# An antibody Fv against a helix-hairpin-helix domain

The target was a helix-hairpin-helix domain-containing protein from Pseudenhygromyxa sp. WMMC2535: MDPGSLAALDQVVDVNAASAEELTSLPGIGPKRAAAIIAARPFARVDELTRVRGVGPKTLARVRARARVGVPADPAPALPPLHSRTE

The starting antibody Fv was: VH: QVQLVQSGAEVKETGESLNISCKVSGNTSTVKEISWVRQMPGNGLEWMGRINPKFSKTNYRPSFQGHVTISADKSTSTAYLQWRSLKASDTAMYYCARHTWIDVDGGIEVDVLDIWGQGTMVTVSS VL: EIVMTQSPLTLPVTPGAPASISCRSSQSLLYSDGLNYLDWYLQKPGQSPQLLIYLASNRFSGVPDRFSGSGSGTDFTLKISRVEAEDVGVYYCMQDLKGADFGQGTRLEIK

Structure prediction before any mutation:
Amino acid sequence: MDPGSLAALDQVVDVNAASAEELTSLPGIGPKRAAAIIAARPFARVDELTRVRGVGPKTLARVRARARVGVPADPAPALPPLHSRTE
Amino acid sequence: QVQLVQSGAEVKETGESLNISCKVSGNTSTVKEISWVRQMPGNGLEWMGRINPKFSKTNYRPSFQGHVTISADKSTSTAYLQWRSLKASDTAMYYCARHTWIDVDGGIEVDVLDIWGQGTMVTVSS
Amino acid sequence: EIVMTQSPLTLPVTPGAPASISCRSSQSLLYSDGLNYLDWYLQKPGQSPQLLIYLASNRFSGVPDRFSGSGSGTDFTLKISRVEAEDVGVYYCMQDLKGADFGQGTRLEIK
Repeated sequence: MDPGSLAALDQVVDVNAASAEELTSLPGIGPKRAAAIIAARPFARVDELTRVRGVGPKTLARVRARARVGVPADPAPALPPLHSRTE
Repeated sequence: QVQLVQSGAEVKETGESLNISCKVSGNTSTVKEISWVRQMPGNGLEWMGRINPKFSKTNYRPSFQGHVTISADKSTSTAYLQWRSLKASDTAMYYCARHTWIDVDGGIEVDVLDIWGQGTMVTVSS
Repeated sequence: EIVMTQSPLTLPVTPGAPASISCRSSQSLLYSDGLNYLDWYLQKPGQSPQLLIYLASNRFSGVPDRFSGSGSGTDFTLKISRVEAEDVGVYYCMQDLKGADFGQGTRLEIK
């Protein structure tokens, strides 16, 4: 039945819509990184998570199996993005 | 082994345009961002801005916003610093530098400016 | 923009003696991850800058252990336990928390 894979052992997390608590279910994503992810929304693709301070290629590789961009049905609204300003 | 090789010295006049380059040789996957740093004669280092070529995102020091353009061409692994109209006060040495990822304790990944280009001297006469 | 203030601006040192350079920031560089986003660079005469210390206290690869960094928040120090002739140059601190800002530099001279 599940057309997905065993890699989806937990819920898939939409990085644009998930709550802070749901984001912390991703490997290497603690409460502080989860808040930073919310503040940096929106993301055009999962790779763009590396814009978040402390998130690099190794963290990205760990979350990729359970992280998605762009789609739906998150009961919590995303916070407005806090992109880096010109400084 | 990554190297940043900059274009040669420039002697220009006020009001001319200029485009100087910073070519990344070696493994470009290690480049998070490229920064440009100015050093006016006899003075210290001044960060001008940076570009993330993967996402085409730039961040400028406010005093340089609108005065210069930072860009990159992924197909040639080259970053650029451009002026539409040079001023005498643009006379300086210009460095490019690579931001690369470093792992730190706690699974945190940060970036540092670890490899610098050789510099491009720009002289602007009035 | 974060103002970075170094002292002293010129530091004459006898070979073999210790040296200490102060860097102060107008805002805390301590981020919520517990790290201080403060780096140290050396520019030797006629050369490009080179990284010495990152995140306040971590020596970059290849940097001699006579260099050490310390501090947190707004006050940071670079120390050289025994200055050598090759250490001559201008030392810069740099914040990398919000854009980037360099200190004005400390010129280390052998005397």

The site on the target included a stretch from G28 to R33, a helical patch with D47, E48, T50 and R51, and a loop from V52 to G56 leading into a helix bearing K58 and R62. Every structure and outcome here was a computed prediction, not a laboratory measurement.

Residues are numbered sequentially along each chain, not by an antibody scheme. Each variant was compared with the parent sequence, meaning the best design up to that point.

## The heavy-chain loops and their light-chain neighbors

We began with heavy-chain K32Y + light-chain G99S. The lysine only grazed target T50, and the glycine had no lasting contact. This variant was predicted to bind worse. It had no reliable docked structure, and such sparse original contacts did little to explain why.

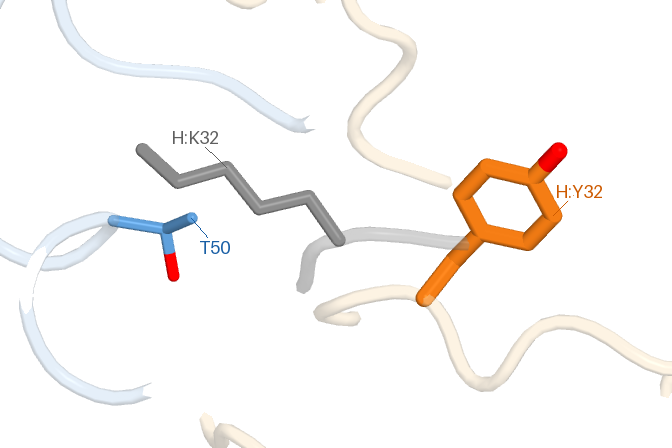
Heavy-chain K32Y near target T50, with the old side chain gray, the new one orange and target residues blue. Throughout, dashed lines are the polar contacts of just the one model drawn; the description keeps to bonds found in a majority of the models.

In heavy-chain W101F+D103H, the tryptophan being replaced lay against target T50, V55, G56 and P57, and the aspartate formed a salt bridge with target K58. The variant ranked far worse and could not be placed with confidence. Giving up a charge pair while shrinking a broad contact surface may have been too much at once.

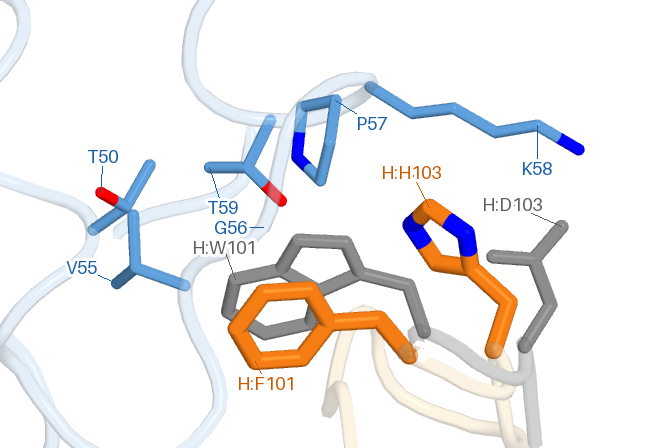
Heavy-chain W101F+D103H overlaid on the parent pose, beside target T50 and V55 through T59.

Light-chain Y37S+G99S replaced a tyrosine resting against target R53, along with the noncontacting glycine. It was a poorer predicted binder, with an uncertain pose. Serine cannot cover an arginine as a ring can, although G99S, present in both this and the first variant, could also have been responsible.

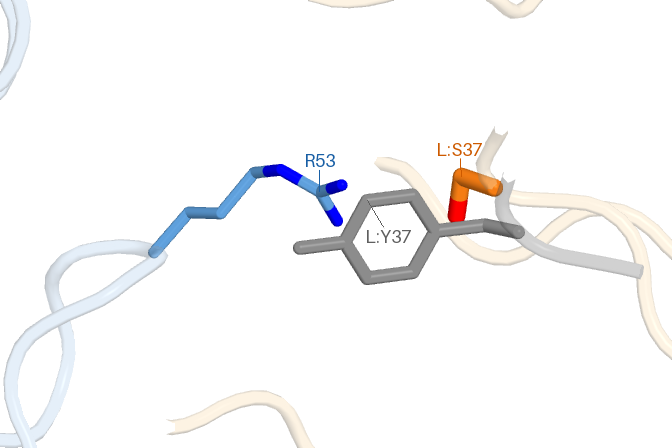
Light-chain Y37S beside target R53.

Next came light-chain S32T+L97I. The serine touched target K32 and hydrogen-bonded to it through its backbone, while the leucine's backbone bonded to target R53. The ranking was essentially unchanged, and the parent stayed. Both hydrogen bonds survived, as one might expect when similar side chains are swapped on an interacting backbone.

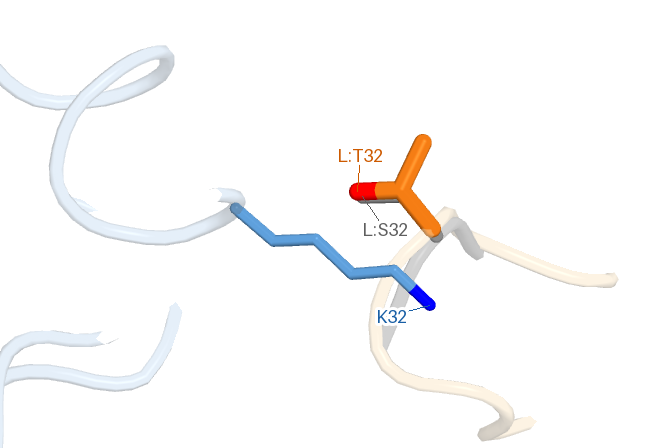
Light-chain S32T beside target K32.

Heavy-chain F55L + light-chain L97H changed a phenylalanine lying over target D47 and E48, and that same leucine by target R53. The variant was expected to be a much weaker binder, and no dependable pose emerged. Either the loss of the flat ring or a more polar residue beside the arginine could have contributed.

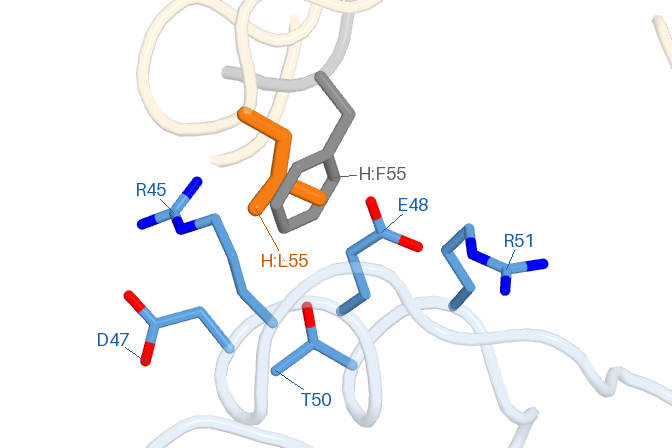
Heavy-chain F55L near target R45, D47, E48, T50 and R51.

## Around target R33 and R53

Heavy-chain G107E + light-chain Y37T altered a glycine whose backbone bonded to target R33, and the tyrosine against target R53. This ranked worse. The glutamate hardly reached target R33 or R62. The threonine hydrogen-bonded to R53 and light-chain D33 gained a salt bridge with it, but light-chain D96 and L97 lost their backbone bonds to that arginine. The new polar contacts apparently did not repay the losses.

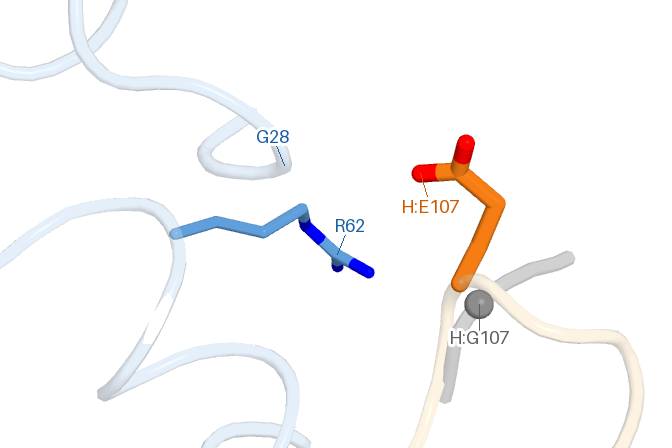
Heavy-chain G107E with target G28 and R62.

Light-chain L97Q+G99N revisited the leucine bonded to target R53 and the glycine that made no steady contact. Predicted binding was worse. Glutamine only brushed R53, and asparagine found no partner. The backbone bond was gone, suggesting that side chains here could matter indirectly by shaping the loop.

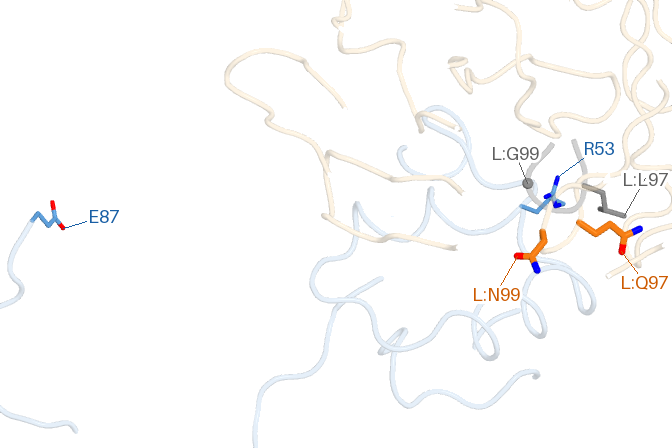
Light-chain L97Q+G99N with target R53 and E87.

For heavy-chain I108M + light-chain Y31R, the original isoleucine skimmed target R33 and G54, and the tyrosine leaned on target R53. The result was a poorer predicted binder without a trustworthy pose. Putting an arginine next to another arginine may have traded a useful ring contact for repulsion.

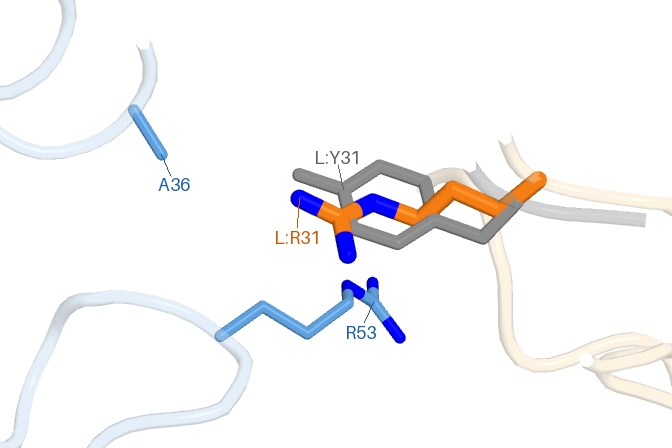
Light-chain Y31R near target A36 and R53.

Light-chain S32D+Y37W changed the serine at target K32 and the tyrosine at target R53. It was predicted to bind better and became the parent sequence. In a shifted pose, the aspartate hydrogen-bonded to the backbone of target G30, K32 and R33, and the tryptophan covered target R53 and G54. Heavy-chain E33 gained a salt bridge to R53, while heavy-chain K54 lost its bridge to target D47.

A carboxylate suits the exposed backbone NH groups at the start of a helix, and an indole offers arginine a broad face. Both were plausible gains, but the paired change could not separate them.

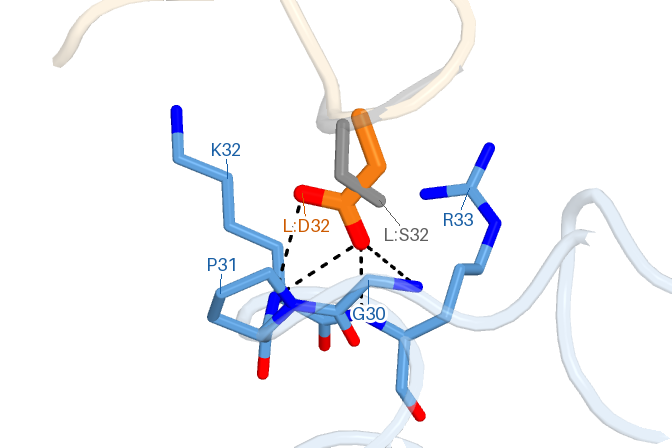
Light-chain S32D beside target G30, P31, K32 and R33, with the old binder overlaid on the new pose.

## CDR-H3 and the basic face of the target

From this parent came heavy-chain D103K+E109S. The aspartate paired with target K58, while the glutamate lay along target G56 to K58 and bonded to the K58 backbone. The variant ranked far worse, with no convincing docked structure. Removing both acids and adding a lysine probably made the loop a poor match for this positive surface.

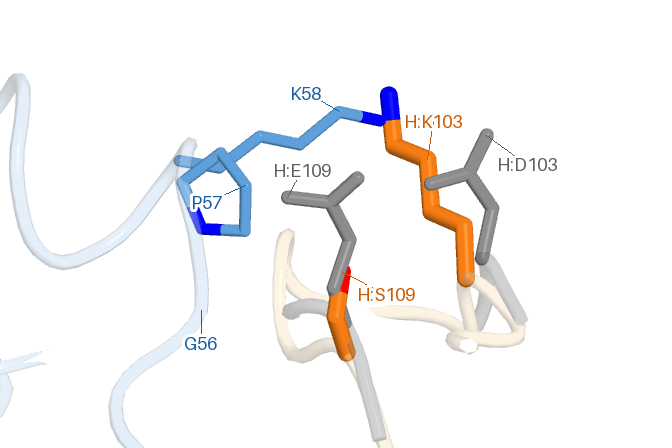
Heavy-chain D103K+E109S overlaid on the parent pose, near target G56, P57 and K58.

Heavy-chain G107Y + light-chain D32E replaced the glycine, now backbone-bonded to target R62, and the aspartate bonded to the backbone of target G30, K32 and R33. It was expected to be a far weaker binder. Yet those bonds remained, the tyrosine lay against R62, and the glutamate added a salt bridge to R33. Heavy-chain R50 and D111 did lose close contact with target R53, but the contacts hardly explained so large a drop.

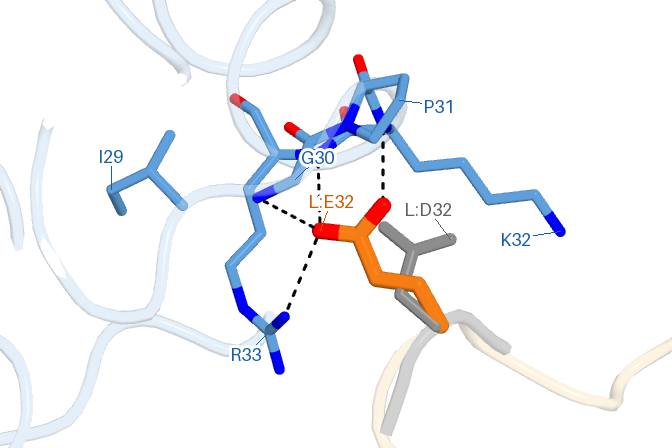
Light-chain D32E beside target I29 through R33, with the old binder overlaid on the new pose.

In heavy-chain I108P+D111Y, the isoleucine had no steady contact, whereas the aspartate formed a salt bridge with target R53. This variant was predicted to bind worse. Tyrosine still touched R53 but could not pair with its charge, and heavy-chain K32 lost a bond to the backbone of target T50. The missing salt bridge was a likely cost, though proline may also have constrained the loop.

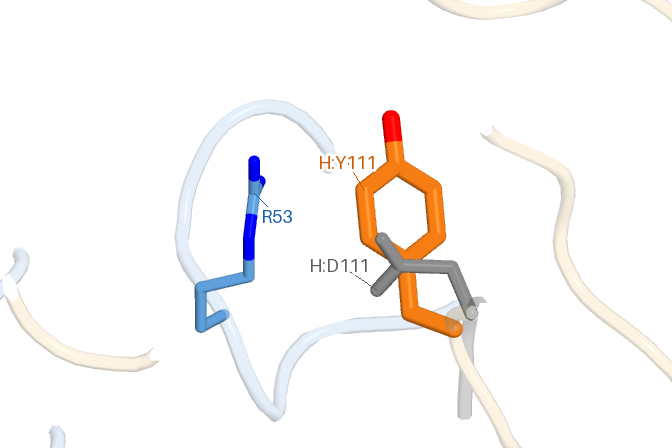
Heavy-chain D111Y beside target R53.

Heavy-chain W101M + light-chain A100P exchanged the tryptophan, now over target G56 and P57, and an alanine with no steady contact. The variant ranked better and became the parent sequence. Methionine settled against target G54, and heavy-chain E109 regained hydrogen bonds to the target G56 backbone and to T59. A flexible side chain may have let CDR-H3 seat more comfortably. The proline made no steady contact but could have helped by stiffening its own loop.

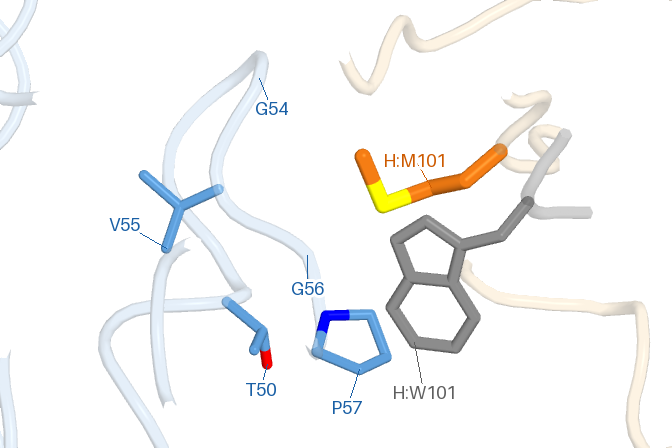
Heavy-chain W101M beside target T50 and G54 through P57.

## CDR-H2 and the light-chain rim

Heavy-chain R50Y + light-chain L97F replaced an arginine close to the like charge of target R53, and a leucine that now scarcely met R53. It was a poorer predicted binder. The new tyrosine made little contact, the phenylalanine reached target K32, and light-chain Y31 lost its side-chain contact with R53. Any relief from repulsion was apparently outweighed, perhaps by that rearrangement.

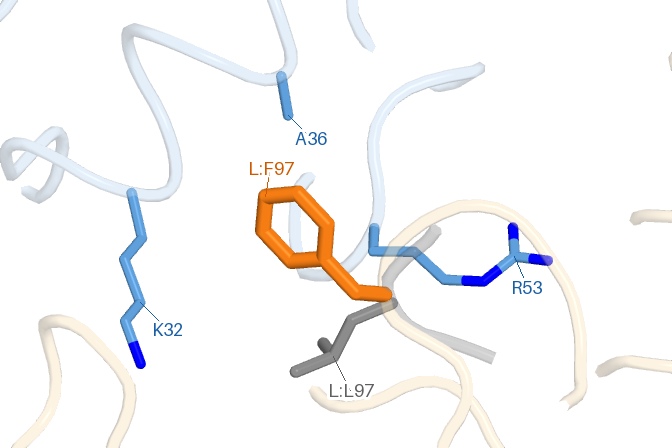
Light-chain L97F with target K32, A36 and R53.

Heavy-chain F55H + light-chain Y31W changed two rings. The phenylalanine covered target R45, D47, E48 and R51; the tyrosine touched target K32, R33 and R53 and bonded to the R53 backbone. This ranked worse. Histidine kept much of the footprint and hydrogen-bonded to R45, but tryptophan no longer engaged R53. Losing the tyrosine hydroxyl may have mattered.

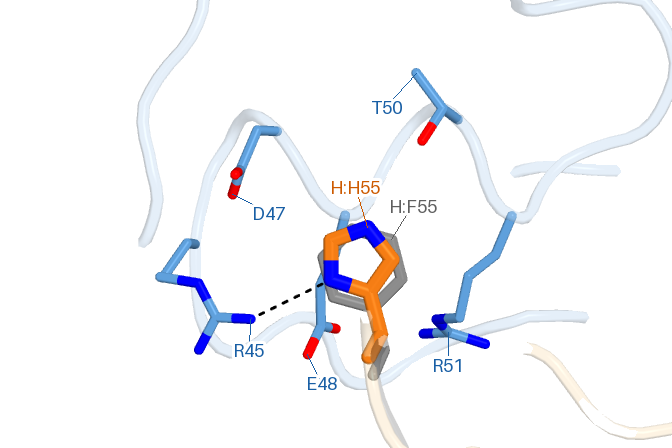
Heavy-chain F55H near target R45, D47, E48, T50 and R51.

Heavy-chain F55Y + light-chain W37Y altered that same phenylalanine and the tryptophan over target R53 and G54. The variant was predicted to bind far worse, and its placement was unresolved. The added hydroxyl may have fitted poorly, or the smaller ring may have covered R53 too little.

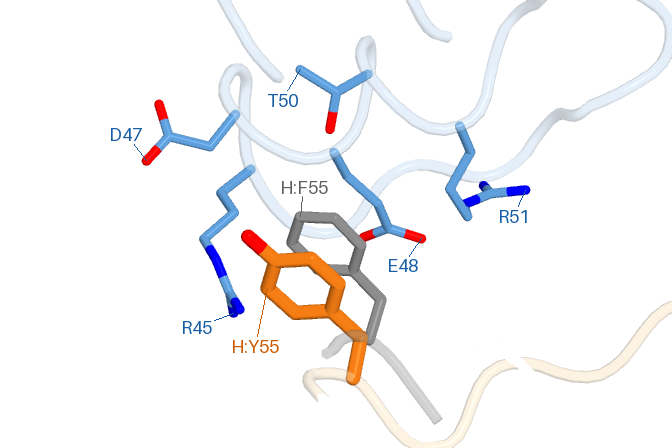
Heavy-chain F55Y overlaid on the parent pose, near target R45, D47, E48, T50 and R51.

Heavy-chain K57T + light-chain W37Y paired the same tryptophan reversal with replacement of a lysine that lay against target R51 despite their like charges. It too ranked far worse and lacked a credible pose. The shared W37Y suggested that this parent depended on the tryptophan, although that mutation was never tested alone.

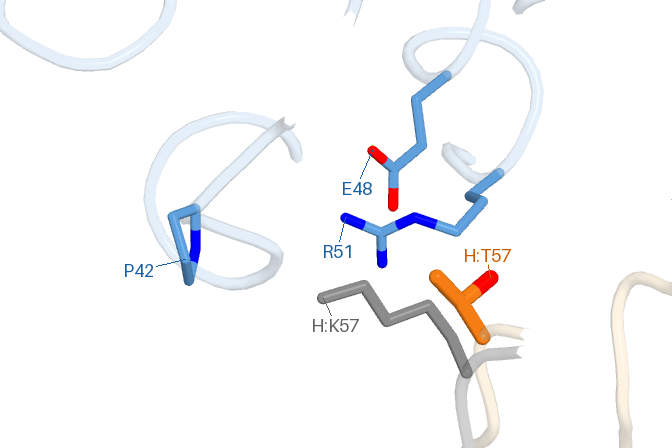
Heavy-chain K57T with target P42, E48 and R51.

Heavy-chain L113I + light-chain D33Y changed a leucine without steady target contact and an aspartate salt-bridged to target R33. The variant was expected to be a stronger binder and became the parent sequence. Tyrosine lay against target G28, while isoleucine stayed out of contact. Heavy-chain K32 gained bonds to the backbone of target V52 and V55. A ring over exposed glycine backbone may have been worth more than the salt bridge, though an indirect effect of isoleucine remained possible.

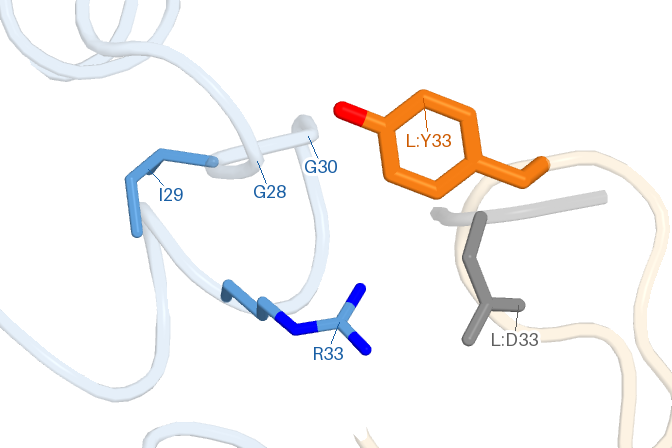
Light-chain D33Y beside target G28, I29, G30 and R33, with the old binder overlaid on the new pose.

## The whole interface

The best design carried heavy-chain W101M+L113I and light-chain S32D+D33Y+Y37W+A100P. It ranked far better than the start, and its interface was predicted with confidence.

Its sequence was: VH: QVQLVQSGAEVKETGESLNISCKVSGNTSTVKEISWVRQMPGNGLEWMGRINPKFSKTNYRPSFQGHVTISADKSTSTAYLQWRSLKASDTAMYYCARHTMIDVDGGIEVDVIDIWGQGTMVTVSS VL: EIVMTQSPLTLPVTPGAPASISCRSSQSLLYDYGLNWLDWYLQKPGQSPQLLIYLASNRFSGVPDRFSGSGSGTDFTLKISRVEAEDVGVYYCMQDLKGPDFGQGTRLEIK

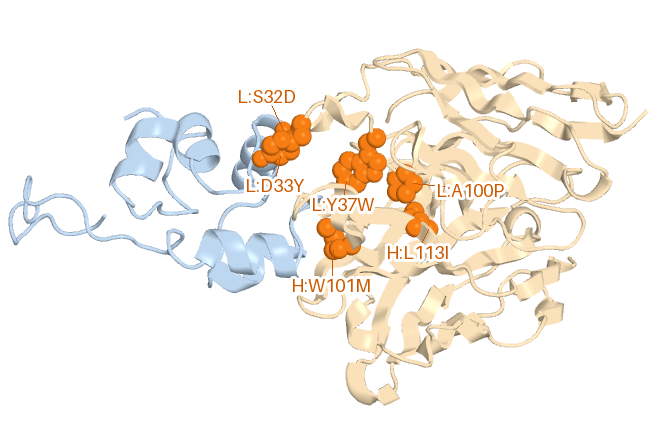
The final complex, with the target pale blue, the binder pale orange and side chains that differ from the start as orange spheres.

The predictions favored surrounding target R53 with acids and a broad ring: heavy-chain E33 and D111 and light-chain D96 formed salt bridges, heavy-chain H99 a hydrogen bond, and light-chain W37 the aromatic contact. They also favored carboxylates at the target's helix starts, with light-chain D32 at G30 to R33 and heavy-chain E109 at G56 to T59, plus heavy-chain D103 to pair with target K58.

Elsewhere, the preferred design had a flexible methionine at heavy-chain 101 along target G54 to G56, phenylalanine at heavy-chain 55 over target E48 and R51, and tyrosines at light-chain 31 and 33 against target K32 and R33 and against target G28, respectively. Heavy-chain K32 bonded to the target backbone, so a positive charge could have its place.

The predictions disfavored variants that stripped acids from CDR-H3, shrank light-chain 37, replaced heavy-chain F55 or G107, lengthened light-chain D32 or put arginine at light-chain 31. Because every variant carried paired mutations, these preferences applied most firmly to the combinations tried.